Mutating a minibinder against a bacterial GCN5 family acetyltransferase

A histidine, whose ring can both form hydrogen bonds and lie flat against other side chains, stands near the start of a surface helix in this bacterial GCN5 family acetyltransferase. A 66-residue minibinder meets that helix with its own second and third helices and its closing loop.

Target sequence: MTDFPIWRIRPAGADDAEALSLVASATFLESFAGQVDGAGLVAHCIRQHSADSYRKYIAQGAKAWLTEVEPGHAPVGYALLCEPELELAREGDLELKRIYLFSRFQGSMMASTMMRTVRDAAAAGHSRLLLGVKNDNHRALAFYAKHGFETIGTRTFDVGGKTYDDFVLALNLAN

Starting binder: EKGSKEEGMKAYEIFRKAYYELREKLGEEDEDELYKLIYEFALFLRKNFSKETTEEIMDKAFEEFF

Predicted complex (target, then binder):
């Protein structure tokens, strides 16, 4: 059993944009380096995970959280909950756009606690929570299945000129 | 009808044995096969047990295997 540092999950605001940018870039690279084209990964992080991007999401009403560990509340994971961009979305839906945690912390309760936090936040005004996930990411698929997500469709997306297949998953938030 | 928590824990013990038997046969580059097995177990639990039981058992699985 691995000992984990003292940790917490907290809401993140615009003043956390730099921390969000750093942990989002780092977790994205850790997750996809070696699986997705490297130049595409760098371009994606620069454009999509900049501090300004996170300020913009929050200013537009997205909710964000950080997972932090001692010492000094270092960011090790995050989640971003926003208005849907997925084509399969319908009225009453919200999208878990991003949820990430450094791999060395995956045996902890950090990821599940984050998912429950996001789920509770989404349930306060929405009937369904959507996400996209690469169809061959069995670790993530197991995690989402644990939390009750079901496949409702597929989509493709392009990264660096190469297309990838995602499942679109949904979690029913209604009682 | 959904199974009891006790039945779910028995299923987990059977799964643990299967997991370790597969891991013993695999090399490190075959780690994805272990993730596939865990995913299939999560789907099995979701189909046959309550949401609470599934989450509790899978929390144990993630803690043990990751």
């Amino acid at each position: 059993m691995t000992d984990f540092p003292i940790w917490r999950i907290r809401p993140a605001g615009a003043d956390d944009a730099e921390a969000l940018s750093l942990v989002a870039s780092a977790t994205f690279l850790e997750s996809f380096a070696g699986q997705v084209d490297g130049a595409g990964l760098v371009a994606h992080c620069i454009r999509q995970h900049s501090a300004d991007s996170y300020r913009k999401y929050i200013a537009q009403g997205a909710k964000a959280w950080l997972t932090e560990v001692e010492p000094g509340h270092a960011p090790v994971g995050y989640a971003l909950l926003c208005e849907p961009e997925l084509e399969l979305a319908r009225e009453g839906d919200l999208e878990l756009k991003r949820i990430y945690l450094f791999s060395r912390f995956q045996g902890s309760m950090m990821a599940s606690t984050m998912m429950r936090t996001v789920r509770d936040a989404a349930a306060a005004g929405h009937s369904r929570l959507l996400l996209g996930v690469k169809n061959d990411n069995h670790r993530a698929l197991a995690f989402y299945a644990k939390h009750g997500f079901e496949t409702i469709g597929t989509r493709t997306f392009d990264v660096g000129g190469k297309t990838y297949d995602d499942f679109v998953l949904a979690l029913n938030l209604a009682n | 009808e959904k199974g009891s928590k006790e039945e779910g824990m028995k299923a987990y013990e059977i799964f643990r044995k299967a997991y370790y038997e597969l891991r013993e046969k695999l090399g490190e580059e075959d780690e994805d096969e272990l993730y596939k097995l865990i995913y299939e177990f999560a789907l099995f639990l979701r189909k046959n047990f309550s949401k609470e039981t599934t989450e509790e058992i899978m929390d144990k699985a993630f803690e043990e295997f990751f």

All structures and binding changes are computed, not measured, with outcomes reflecting how a model rates each variant's interface. Each design is built on and compared with the baseline, the best binder so far.

1. Q: What does R46I do in the binder's second helix? A: It is predicted to destabilize the complex greatly. R46 hydrogen bonds to the backbone of target F149, whereas isoleucine only rests against target A145. A short nonpolar side chain seems a poor substitute for a long donor that reaches the target's backbone.

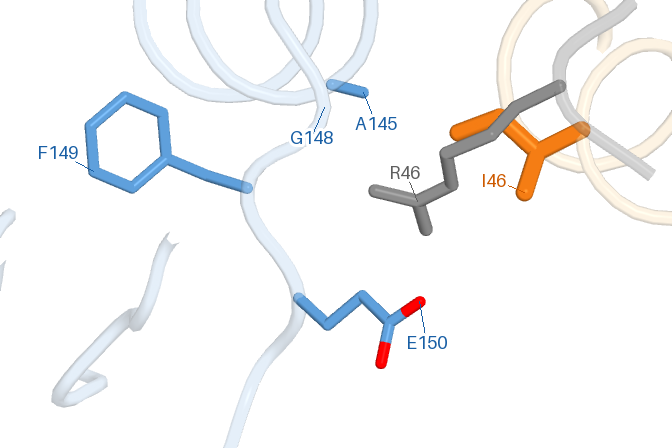
R46I near target A145, G148, F149 and E150, with the old side chain gray, the new one orange and target residues blue. Only one of the repeated predictions is pictured each time, with dashes for its possible hydrogen bonds; the text follows the consensus of the predictions, so the two can differ.

2. Q: How does K36L/E63S fare? A: The pair is predicted to destabilize the complex. Leucine lies against target H138 as lysine does, and binder position 63, in the third helix, grazes target G107 either way. These contacts do not explain the loss, and neither mutation can be singled out.

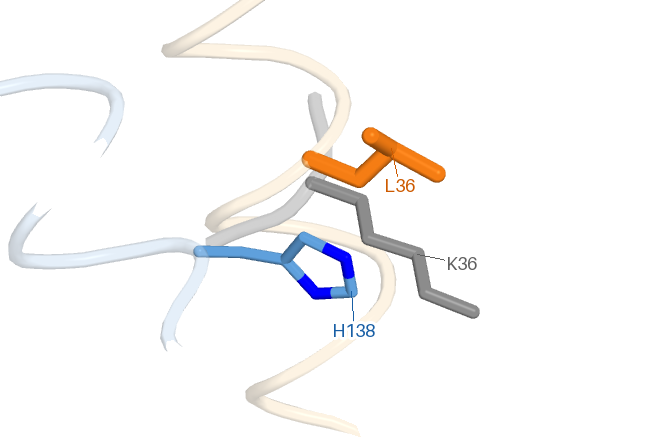
K36L beside target H138.

3. Q: What follows from L43V/M58P, in the second and third helices? A: A less stable complex is predicted. Valine gives up a faint contact with target A145, while proline still meets target K146. The binder shifts, losing its hydrogen bonds from D32 to target H138 and from R46 to target F149. Proline may distort the helix, though its effect cannot be separated from valine's.

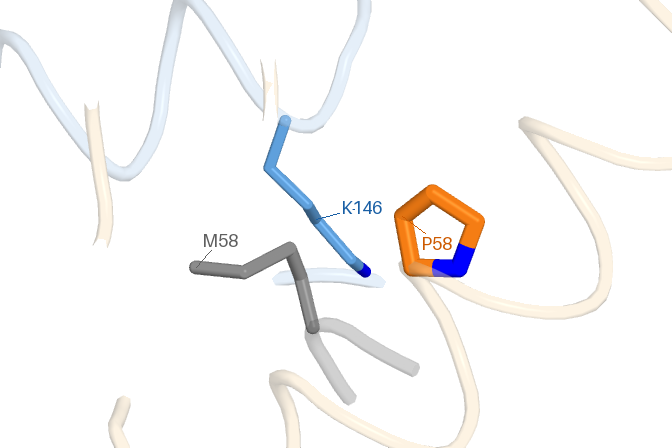
M58P beside target K146.

4. Q: What is the effect of F44Y/F66Y? A: This design is predicted to stabilize the complex, and it becomes the baseline. Position 44, in the second helix, makes no lasting target contact with either residue. In the closing loop, Y66 keeps phenylalanine's contact with target R139 and adds hydrogen bonds to its side chain and backbone. Binder Y35 also gains a hydrogen bond to R139, I38 reaches target A142, and R46 bonds to the backbone of target A145. This design alone cannot divide the credit between the mutations.

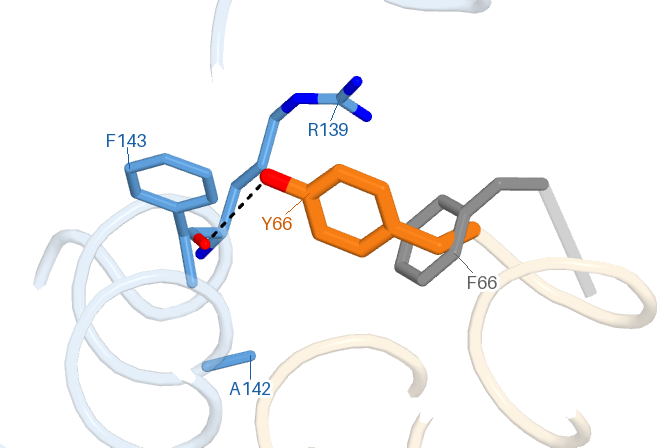
F66Y with target R139, A142 and F143, the old binder overlaid on the new pose.

5. Q: How does the third helix take F62I? A: The mutation is predicted to destabilize the complex sharply. F62 spans target A142, F143 and K146, and isoleucine keeps the latter two but misses A142. Salt bridges regained from binder E55 to target R116 and R119 do not compensate. The branched side chain may fit this surface less well than a flat ring.

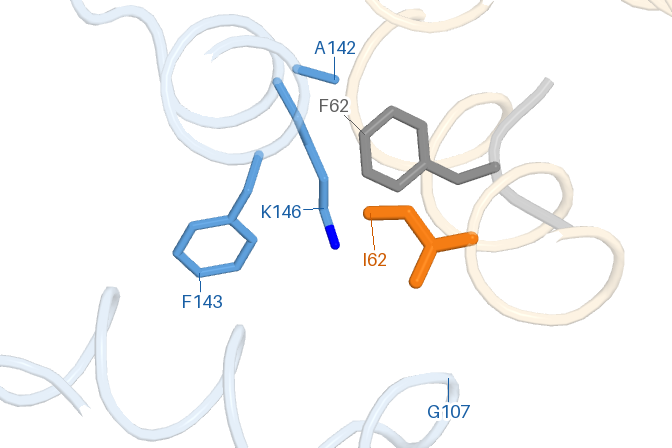
F62I among target G107, A142, F143 and K146.

6. Q: What happens when K36E reverses a charge in the second helix? A: Strong destabilization is predicted. Glutamate stays against target H138 and even hydrogen bonds to it, but binder D32 loses its bond to that histidine's side chain, and Y66 loses its bond to the backbone of target R139. The new acid may compete with D32 for the histidine.

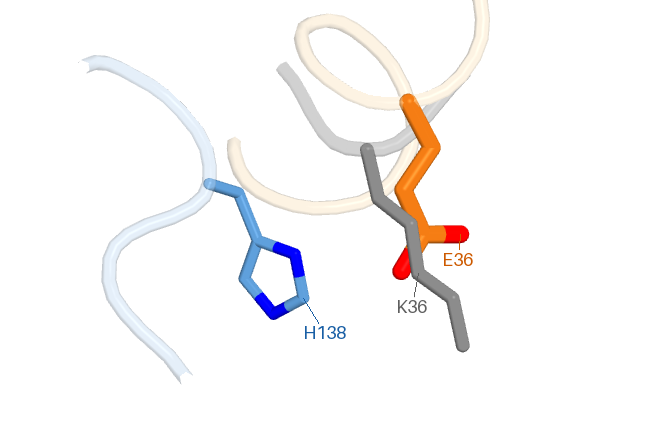
K36E next to target H138.

7. Q: What does D32T do, earlier in the same helix? A: It is predicted to destabilize the complex severely. D32 nestles against target H138 and hydrogen bonds to both its side chain and backbone, while threonine holds no persistent contact. Aspartate's charge and slightly longer reach probably help secure this end of the interface.

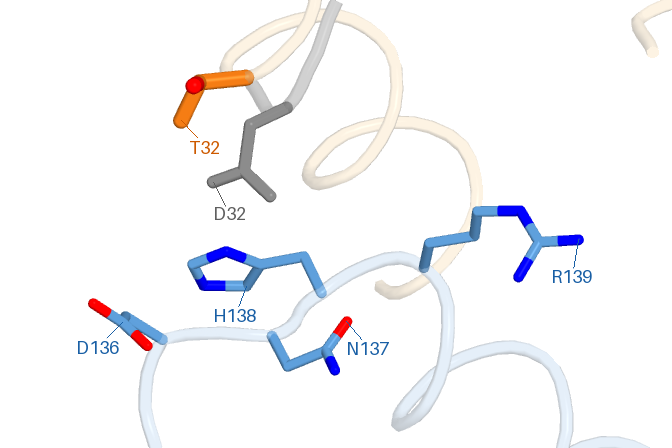
D32T near target D136, N137, H138 and R139.

8. Q: What if Y66F restores the original loop residue while Y44 stays? A: The complex is predicted to be far less stable. The ring still touches target R139, but its hydrogen bonds vanish, as do the links from binder I38 to target A142 and from R46 to target A145. This isolates the Y66 hydroxyl and points to it as the source of the gain in design 4.

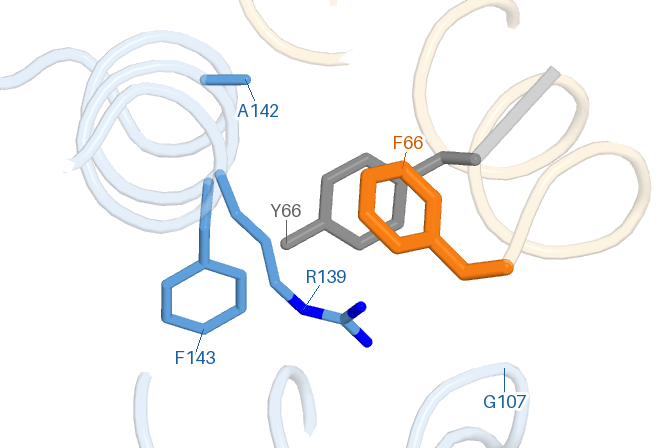
Y66F with target G107, R139, A142 and F143.

9. Q: How does F62K fare? A: Lysine here is predicted to destabilize the complex greatly. It replaces the ring that covers target A142, F143 and K146, and the binder can no longer be placed reliably, so its new contacts are unknown. Repulsion from target K146 is a plausible cause.

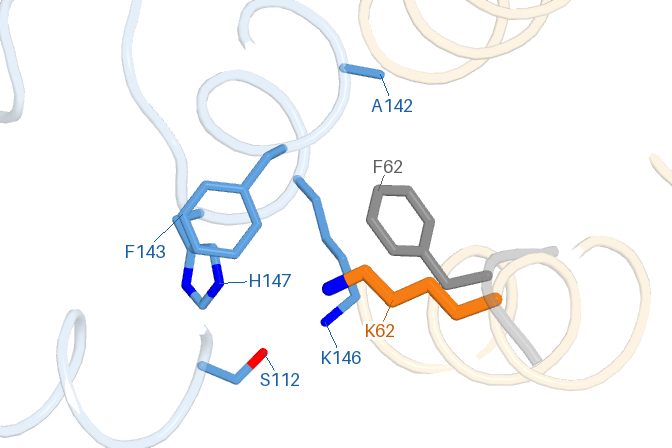
F62K superimposed on the baseline's pose, near target S112, A142, F143, K146 and H147.

10. Q: What comes of D32N/Y66F? A: Together they are predicted to destabilize the complex. N32 keeps only the side-chain hydrogen bond to target H138, and F66 touches target R139 without bonding to it. The loss is milder than with Y66F alone, for reasons the contacts leave unclear.

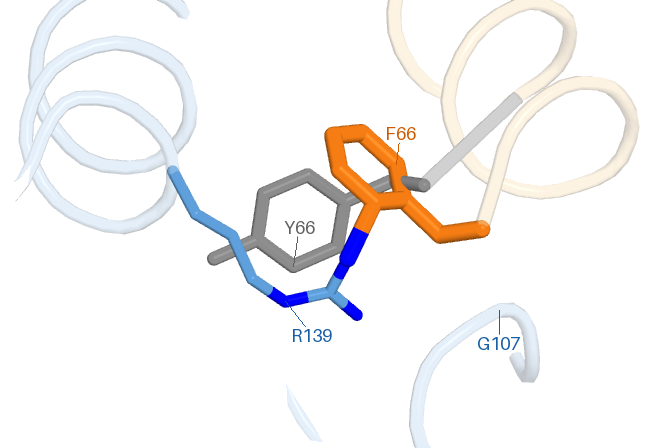
Y66F near target G107 and R139, the old binder overlaid on the new pose.

11. Q: What does the larger ring of Y66W do? A: It is predicted to destabilize the complex by a wide margin. Tryptophan spreads across target Q106, G107 and R139 but makes none of tyrosine's hydrogen bonds. Broader contact apparently cannot replace a well-placed hydroxyl.

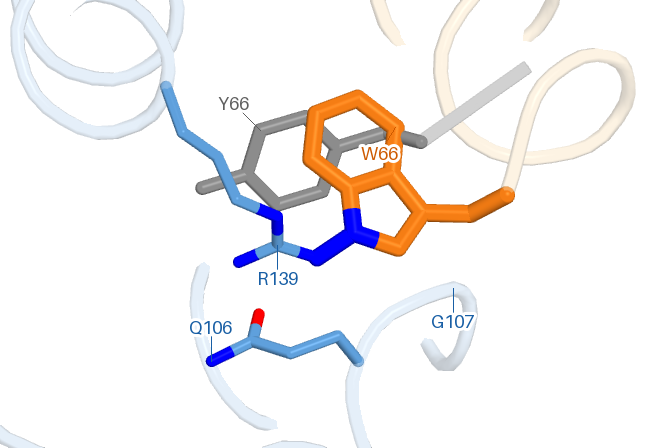
Y66W with target Q106, G107 and R139, the old binder overlaid on the new pose.

12. Q: What is the effect of F62E? A: Predicted stability is essentially unchanged, and the baseline keeps F62. Glutamate gives up target A142 and F143 but stays against K146 and forms a salt bridge with it. Binder E55 also regains its bridges to target R116 and R119. Pairing with K146 may offset the lost ring, something neither isoleucine nor lysine can offer.

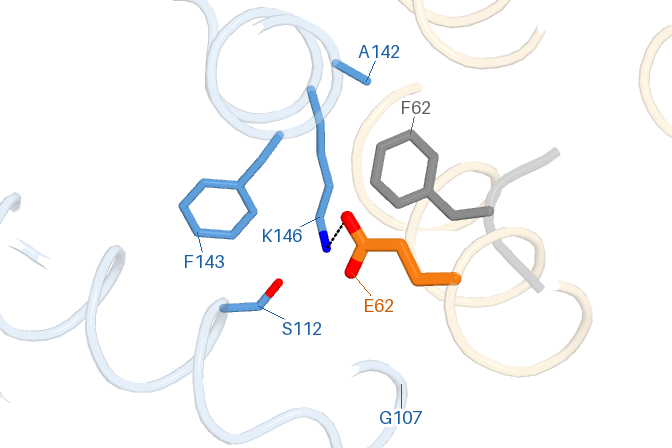
F62E among target G107, S112, A142, F143 and K146.

13. Q: How does the second helix take Y35I? A: A large destabilization is predicted. Isoleucine still touches target H138 and R139 but lacks tyrosine's hydrogen bond to R139, and binder D32 loses its hold on the H138 side chain. Y35 seems both to bond to the target and to help position its neighbor.

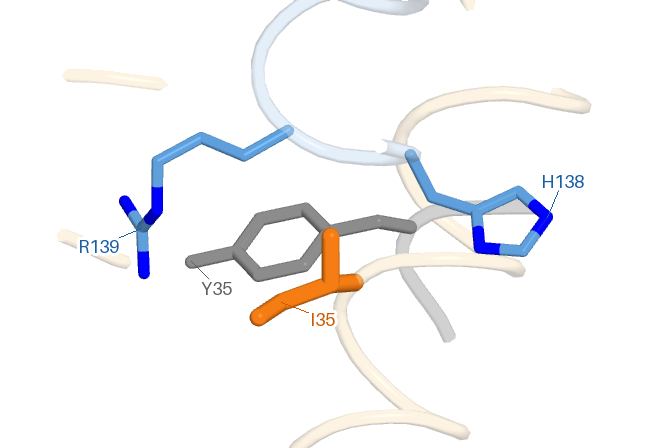
Y35I beside target H138 and R139.

14. Q: What follows from R46E/D59N? A: The pair is predicted to destabilize the complex heavily, and no trustworthy bound arrangement emerges. In the baseline, R46 bonds to the backbone of target A145 and F149, and D59, in the third helix, forms a salt bridge with target K146. Glutamate cannot donate those bonds and may repel nearby target E150, while asparagine lacks the charge for the bridge. Either mutation or both could be responsible.

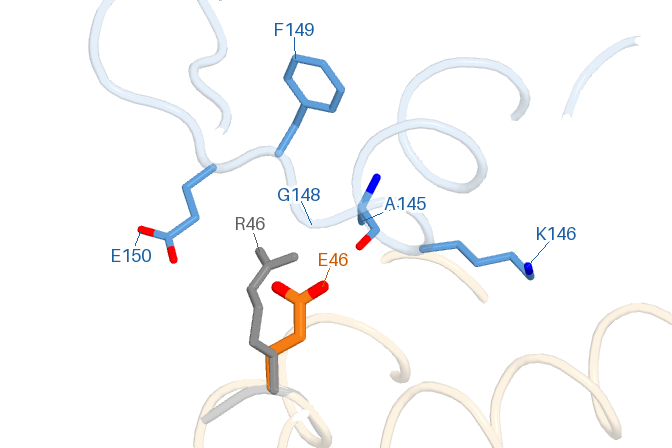
R46E superimposed on the baseline's pose, near target A145, K146, G148, F149 and E150.

15. Q: What does M58L do in the third helix? A: It is predicted to stabilize the complex and is kept in the new baseline. Where methionine only brushes target K146, leucine settles against it, and binder R46 trades its backbone bond with target F149 for one with K146. Leucine suits a helix and is less flexible than methionine, so it may give the lysine's hydrocarbon stem a firmer seat.

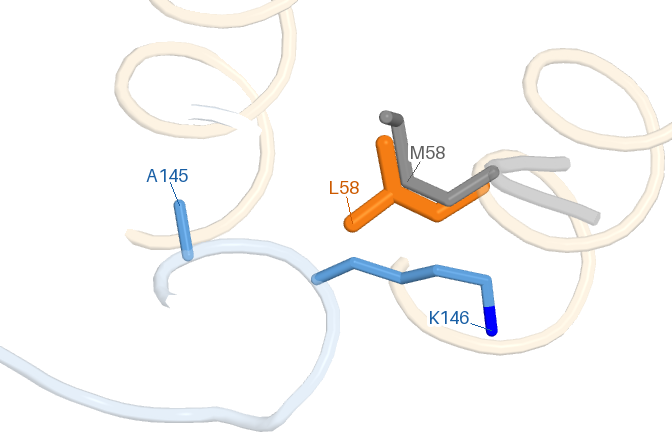
M58L with target A145 and K146.

The best binder overall is design 15, which carries F44Y/M58L/F66Y and is predicted to form a far more stable complex than the starting binder.

Final binder: EKGSKEEGMKAYEIFRKAYYELREKLGEEDEDELYKLIYEFALYLRKNFSKETTEEILDKAFEEFY

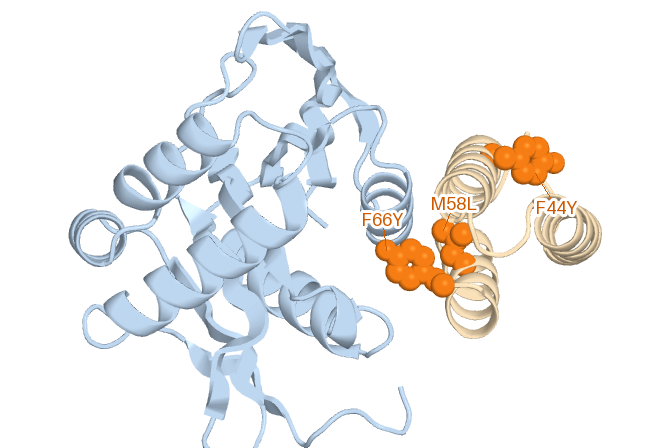
The final complex, with the target pale blue, the binder pale orange and the side chains that differ from the start as orange spheres.

Against this target, the predictions favor hydrogen bonds at both ends of the helix running from H138 to H147, with nonpolar contact between. Around target H138 and R139, they favor aspartate at binder position 32, lysine at 36, and tyrosines at 35 and 66. In the middle, binder I38 and Y39, neither of which is varied, cover target L141, A142 and A145. At the far end, they favor arginine at 46 to reach the target's backbone and leucine at 58 against target K146. Binder D59 pairs with that lysine, though it is never tested alone. Position 62 takes phenylalanine or, about equally well, glutamate, and Y44 has no demonstrated role.

The predictions disfavor isoleucine at 35, 46 or 62, threonine at 32, glutamate at 36, lysine at 62, and phenylalanine or tryptophan at 66. Proline at 58, leucine at 36 and glutamate at 46 are also suspect, although each appears only alongside another mutation.